# Side-chain substitutions in a nanobody directed at a LytTR-type domain

The target is an HTH LytTR-type domain-containing protein from *Emticicia*, and the sequence used here may be just one of its domains. The site combines a stretch of strand, its adjoining loops and a helical segment near the C-terminus. The binder is a nanobody (VHH), numbered sequentially along its chain rather than by an antibody convention.

Target sequence: MKQPKIIQKIPREKKIILMESDNNYTIIHLSDGKKLLSGYNLKFYEDRTDNQSFMRLNRSEMINKTFVKLINLDEFSLTLNNGRRVHISRRRMKAFQAWI

Starting nanobody: QVQLVETGGGLVQAGGSLRLSCAASGRGSSRLAMAWFRQAPGTEREFVALIQPNGISLYADSVKGRFVISRDNDKNMAYLQMNSLKSEDTAIYYCGASNSGVISYRNYLANMDYWGQGTQVTVSS

Here is the predicted structure of the unmutated complex.
Amino acid sequence: MKQPKIIQKIPREKKIILMESDNNYTIIHLSDGKKLLSGYNLKFYEDRTDNQSFMRLNRSEMINKTFVKLINLDEFSLTLNNGRRVHISRRRMKAFQAWI
Amino acid sequence: QVQLVETGGGLVQAGGSLRLSCAASGRGSSRLAMAWFRQAPGTEREFVALIQPNGISLYADSVKGRFVISRDNDKNMAYLQMNSLKSEDTAIYYCGASNSGVISYRNYLANMDYWGQGTQVTVSS
């Protein structure tokens, strides 16, 4: 399934760390610290991304497995390489355990 | 000081099952994250499975669907049920434990504060 042009134009050496919901828009966080704003919502991207690399962990955040740094299962959270702490919702925990 | 003792290793035919046990003792042993690692000759010790005090677990990809880690907090025990064993599962299996609930992803070995002596598992074809 084709990705929007905003994704296709990302240089190959830059990777997506996470995608987060911003109302009806999606903020795409890149490995160089830059952010892109997409007119498509997070569900649109969830349906189009590789499930082995990306997983939606809560209502507002879908993360790239490659950028997971720390996991704190007692606190239902993880920390990404950019320092962002992401909550793992109770509904998503079993899927996360199988995926990670 | 925490001590870990593994039991349950042995010889088993491919396709068979074994259950490993790890007994933890000493001050603070009831609050530890517990894990299994394995090491075949000529290789690095590799992560197999981890279980937190709250029962939440993680597995290496190579064992998902075949191995089950569990714990009994009342007895300070961790278990590794190994099913559908393959010859590549042959290794010395080590119990490890960590004081920290925070896990460095892809560096599980460095998280361990305590180690057992290991138990041999040999899978014959």

In the starting design, CDR3 pairs backbone to backbone with target strand residues K69 and I71. CDR2 lies against target L73, D74 and F76 and the helical residues M93 and Q97, while framework K64 hydrogen-bonds to the backbone of target A98.

All structures and binding outcomes here come from computational prediction, not from measurement. Each candidate is built from and compared with the parent, the best design up to that point. Substitutions always refer to the nanobody.

## 1. L58R and G101V

Together, L58R and G101V are predicted to impair binding severely. In the parent, CDR2 residue L58 packs against target L73, and CDR3 residue G101 lies just within reach of target I71 through D74. The candidate has no reliable pose. A charge beside leucine or a branched side chain in glycine's small space could be responsible, and the starting design remains the parent.

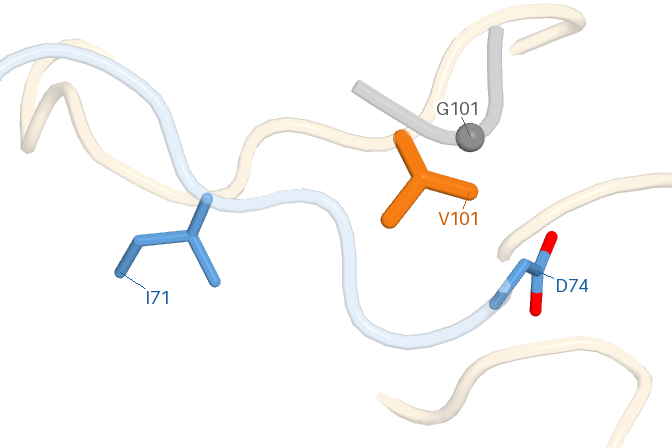
G101V near target I71 and D74, with the variant overlaid on the parent's pose (old side chain gray, new side chain orange, target residues blue). Only one of the repeated predictions is pictured each time, with dashes for its possible hydrogen bonds; the discussion ignores those that don't recur across predictions.

## 2. S57G, L58N, V102W and Y105L

The candidate carrying S57G, L58N, V102W and Y105L comes out behind in the prediction. In the parent, S57 makes a backbone hydrogen bond to target Q97, V102 rests on target L70 and N72, and Y105 covers target V68, I71 and I100. No dependable pose emerges. Tryptophan may crowd the strand, while asparagine at 58 and leucine at 105 offer less nonpolar surface. None is retained.

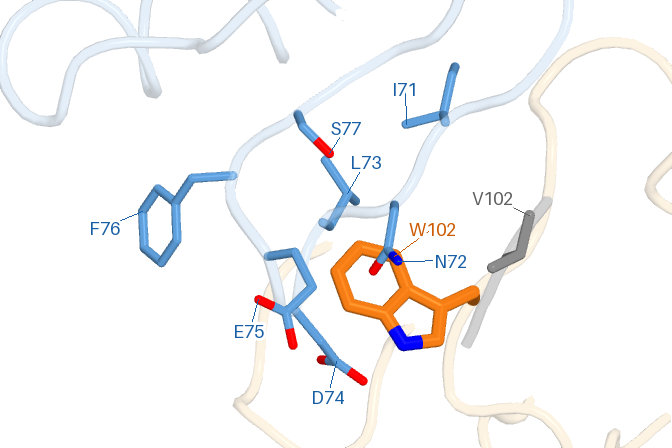
V102W beside target I71 through S77, with the variant superimposed on the parent's pose.

## 3. S104A and Y105I

Combining S104A and Y105I in CDR3 is predicted to impair binding. S104 only grazes target K69 and L70, whereas Y105 both covers a nonpolar patch and pairs with the K69 backbone. Losing the ring is thus the likelier cause, although the substitutions are not separated and the candidate's pose is uncertain. The parent stands.

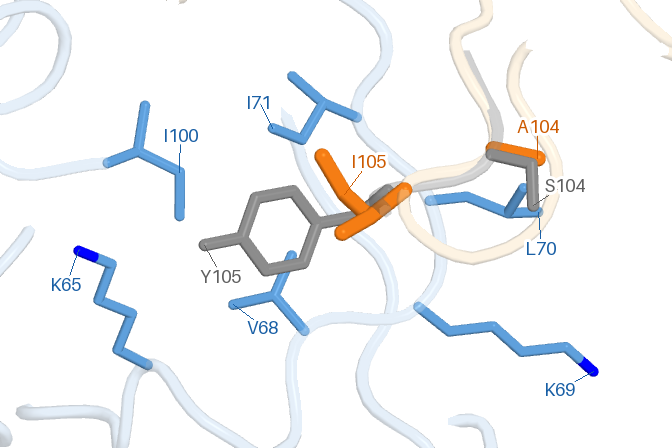
Y105I and S104A with target K65, V68, K69, L70, I71 and I100.

## 4. Q52S, N54F, L58M and S104N

With Q52S, N54F, L58M and S104N, predicted binding is essentially unchanged. In CDR2, S52 still touches target L73, F54 packs on target D74 in place of asparagine's hydrogen bond, and M58 shifts from L73 to target I71 and I100. N104 stays peripheral. Binder G101 gains a backbone bond with L73 and I103 packs on it, but binder K64 approaches the like charge of target K65. Gains and losses may cancel, and the parent is kept.

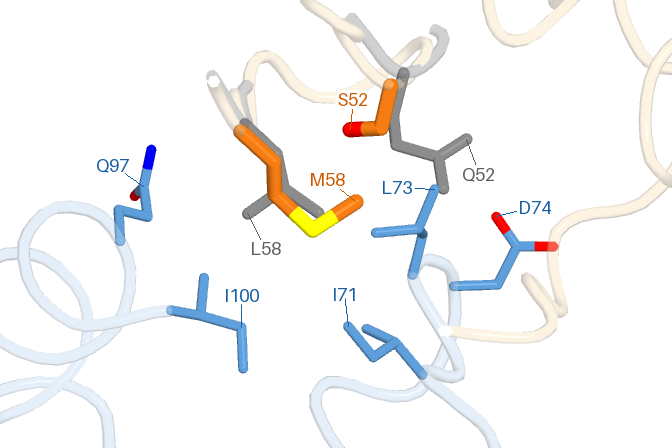
L58M and Q52S with target I71, L73, D74, Q97 and I100.

## 5. I56L and I103L

The pair I56L and I103L is predicted to improve binding. In CDR2, L56 keeps isoleucine's packing on target L73, F76 and M93 but no longer touches Q97. In CDR3, L103 preserves the backbone pairing with target I71. Leucine's shape may suit the nonpolar cluster better, but these contacts do not explain the gain. Both substitutions enter the new parent.

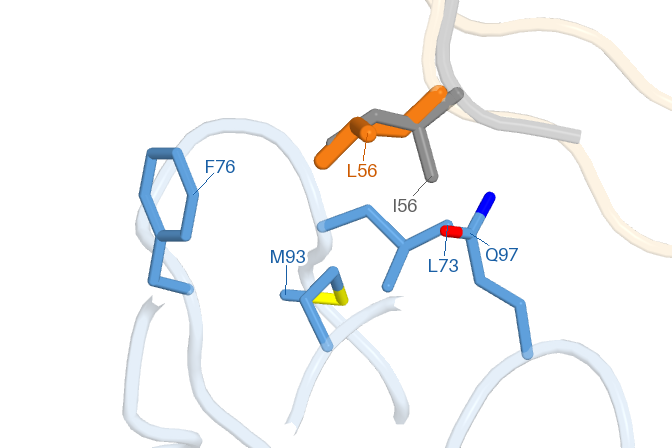
I56L with target L73, F76, M93 and Q97.

## 6. N54K, L56D, S57G and L103A

Introducing N54K, L56D, S57G and L103A puts the candidate far behind in the prediction. In the parent, N54 bonds to the target L73 backbone and packs on D74, while S57 and L103 make backbone bonds to target Q97 and I71. The candidate cannot be placed with confidence. Aspartate at 56 is a plausible culprit, since burying a charge against target L73, F76 and M93 would be costly. The set is discarded.

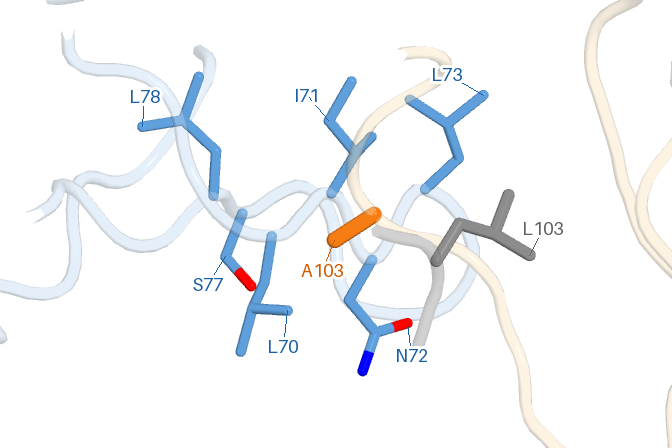
L103A near target L70 through L73, S77 and L78, with the variant overlaid on the parent's pose.

## 7. R106L

On its own, R106L in CDR3 is predicted to impair binding greatly. The arginine has only a glancing contact with target K65, yet the leucine variant has no reliable pose. The contacts do not account for this, and an effect on the loop's conformation is only a possibility. The parent keeps R106.

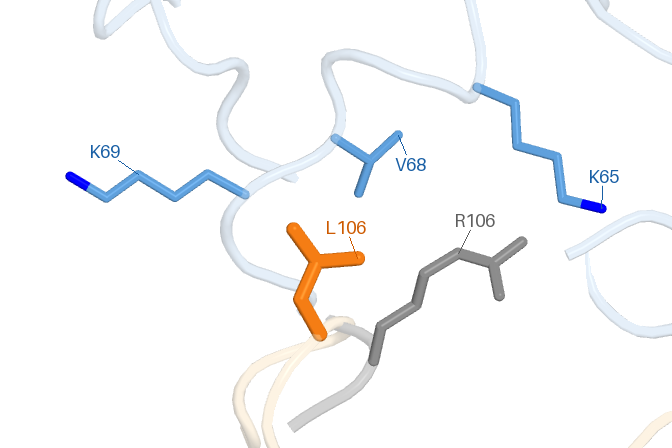
R106L near target K65, V68 and K69, with the variant placed on the parent's pose.

## 8. L56Y, L58F, L103P and S104L

A large predicted impairment follows L56Y, L58F, L103P and S104L. No trustworthy pose remains. Proline lacks an amide hydrogen and restricts the backbone, so it could disrupt the pairing of position 103 with target I71. Rings at 56 and 58 might also crowd target L73, where both leucines pack, and leucine at 104 adds bulk beside the strand. Nothing is carried forward.

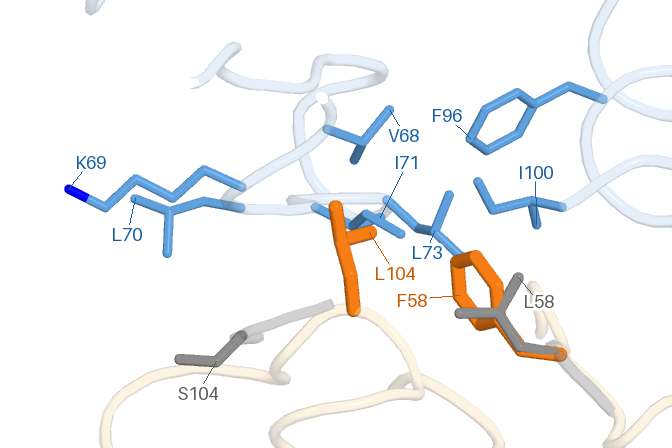
S104L and L58F with target V68 through I71, L73, F96 and I100, with the variant overlaid on the parent's pose.

## 9. Q52Y

The single CDR2 substitution Q52Y comes out far ahead in the prediction. Glutamine packs only on target L73, whereas tyrosine extends across N72, L73 and D74 and hydrogen-bonds to the I71 backbone. It probably suits this surface because it combines a broad ring for packing with a hydroxyl able to reach an exposed backbone group. This candidate becomes the parent.

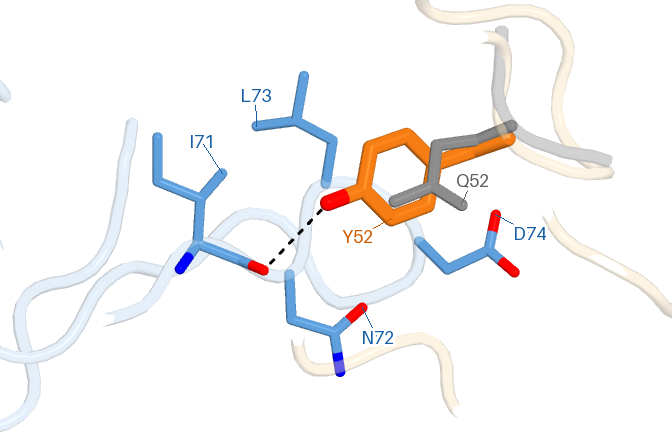
Q52Y with target I71, N72, L73 and D74.

## 10. N54H and L103Y

N54H with L103Y is predicted to impair binding sharply. The nanobody adopts a different pose. In the parent, N54 hydrogen-bonds to target D74 and the L73 backbone, but H54 lies instead by target K65, W99 and I100. Y103 pairs with target L73 rather than I71. The larger side chains may not fit the original arrangement, and the new contacts apparently fail to compensate. Neither is kept.

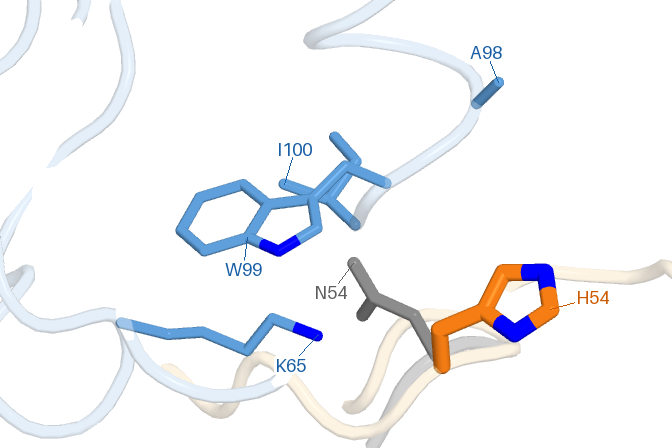
N54H with target K65, A98, W99 and I100, with the parent superimposed on the new pose.

## 11. S57N

S57N in CDR2 leaves the candidate level with the parent in the prediction. Asparagine retains the backbone hydrogen bond to target Q97 and adds another bond to that residue. The addition may do little more than replace bonds to water. Serine stays.

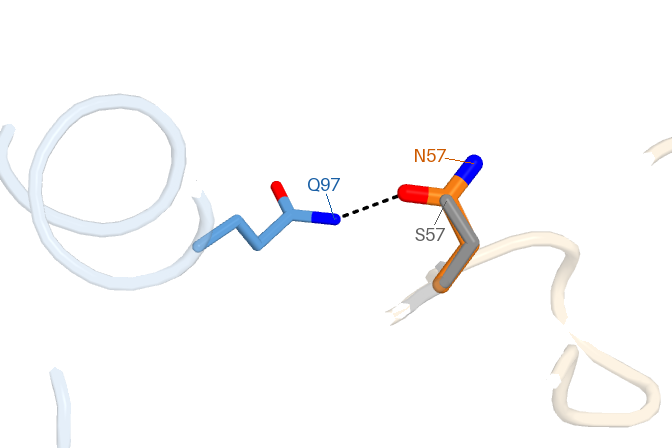
S57N with target Q97.

## 12. G101S, V102T, L103I and R106P

The CDR3 substitutions G101S, V102T, L103I and R106P are together predicted to improve binding. Threonine, similar in shape to valine, keeps the packing on target L70 and adds a hydrogen bond to N72. P106 has no persistent target contact but removes a positive charge near target K65. Charge removal alone seems insufficient, given the result for R106L, so proline may also help shape the loop.

S101 touches the target only lightly, and I103 restores the starting residue with its I71 pairing intact. Binder Y52 and L58 gain packing on target I71 and Q97, respectively. No substitution can be credited individually, and all pass into the new parent.

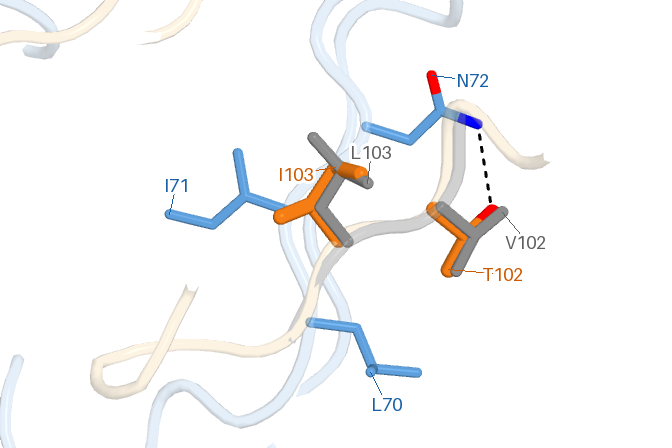
V102T and L103I with target L70, I71 and N72.

## 13. P53H, S57R, I103F and Y105D

The prediction places the candidate with P53H, S57R, I103F and Y105D well behind the parent, by a large margin. Its pose is unresolved. In the parent, P53 packs on target D74, S57 bonds to Q97, and I103 and Y105 hold the strand pairing. Aspartate seems especially ill suited to target V68, I71 and I100, though the bulkier residues elsewhere may contribute. The parent is unchanged.

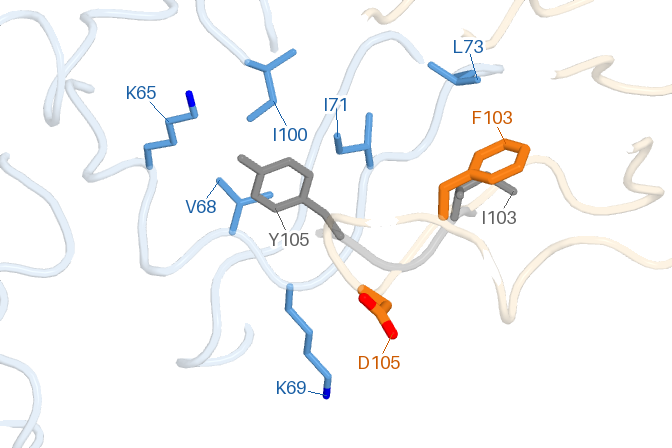
I103F and Y105D with target K65, V68, K69, I71, L73 and I100.

## 14. Y52N, P53Y, L58V and I103M

Taken together, Y52N, P53Y, L58V and I103M are predicted to impair binding. N52 bonds to target D74 but gives up tyrosine's broad packing and its bond to I71. Y53 makes no lasting contact, and binder N54 loses part of its hold on target L73 and D74. V58 packs on target L73 and I100, and M103 keeps the strand pairing. A new salt bridge from binder D61 to target K65, which binder K64 also approaches, seems not to offset the CDR2 losses. The set is dropped.

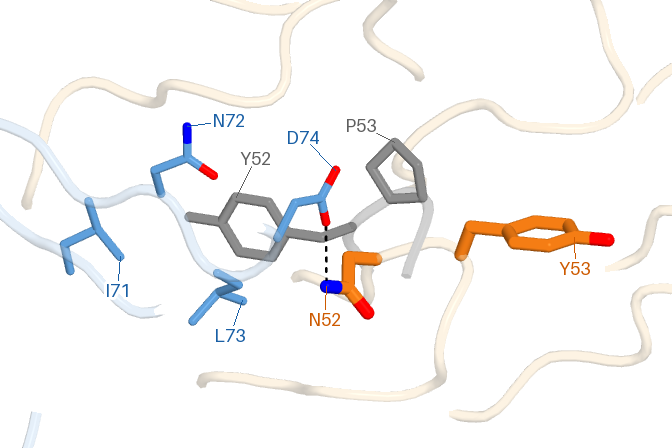
Y52N and P53Y with target I71, N72, L73 and D74.

## 15. Y52G, I103A, S104G and Y108H

With Y52G, I103A, S104G and Y108H, the candidate falls far behind in the prediction. G52 scarcely reaches target L73, and binder P53 and L56 lose their packing on target D74 and L73. A103 still pairs with target I71, G104 stays marginal, and H108 loses a faint I71 contact. Despite new contacts from binder L50, N54 and K64, removing the ring at 52 probably undermines CDR2. The parent is retained.

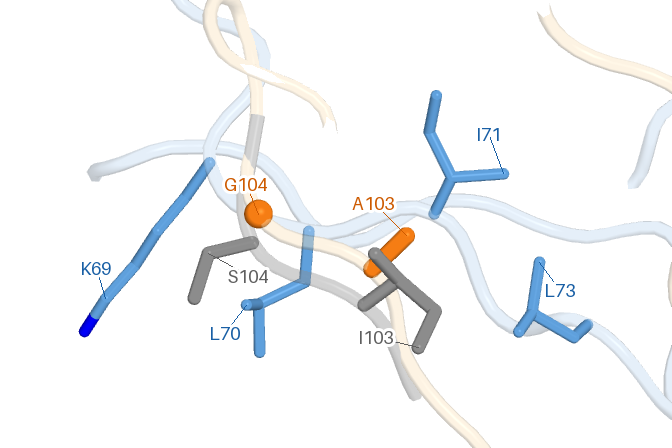
I103A and S104G with target K69, L70, I71 and L73.

## 16. Y52W, N54G, L58Y and Y105E

Y52W, N54G, L58Y and Y105E are jointly predicted to impair binding severely. No convincing pose is found. Tryptophan lacks the hydroxyl of Y52, glycine removes the amide facing target D74, tyrosine enlarges the residue against target L73, and glutamate brings charge to a nonpolar patch. Any of these could matter, and none is adopted.

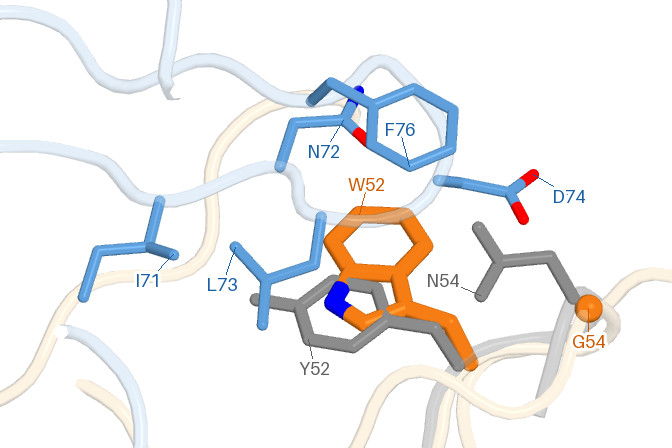
Y52W and N54G with target I71 through D74 and F76, with the variant overlaid on the parent's pose.

## The final design and what the target favors

Candidate 12 is the best overall, with a confidently modelled interface and a large predicted improvement over the start. It carries Q52Y, I56L, G101S, V102T and R106P, and its CDR1 residue R31 forms a salt bridge with target D74.

Final nanobody: QVQLVETGGGLVQAGGSLRLSCAASGRGSSRLAMAWFRQAPGTEREFVALIYPNGLSLYADSVKGRFVISRDNDKNMAYLQMNSLKSEDTAIYYCGASNSSTISYPNYLANMDYWGQGTQVTVSS

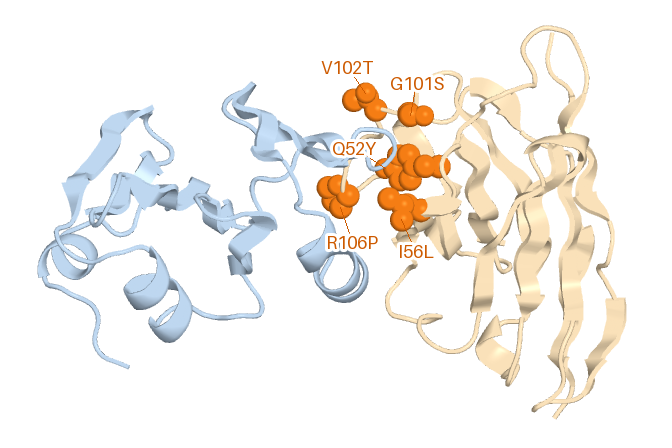
The final complex, with the target pale blue, the binder pale orange and side chains that differ from the start as orange spheres.

In CDR2, the predictions most clearly favor tyrosine at 52, covering target I71 through D74 and bonding to the backbone. Around it, they favor P53 and the small polar N54 against target D74, and leucines at 56 and 58 against the nonpolar surface around target L73. Position 57 accepts serine or asparagine beside target Q97.

In CDR3, they favor preserving the backbone pairing of 103 and 105 with target I71 and K69, with isoleucine or leucine at 103 and tyrosine at 105 over target V68, I71 and I100. Every candidate lacking Y105 falls behind, although it is never replaced alone. Threonine at 102 complements target L70 and N72, but its support, like that for S101 and P106, comes only from a combined change.

The predictions argue against leucine at 106 and, more tentatively because the substitutions are grouped, against shrinking residue 52, placing charges at 56, 58 or 105, and putting proline or aromatic side chains at 103.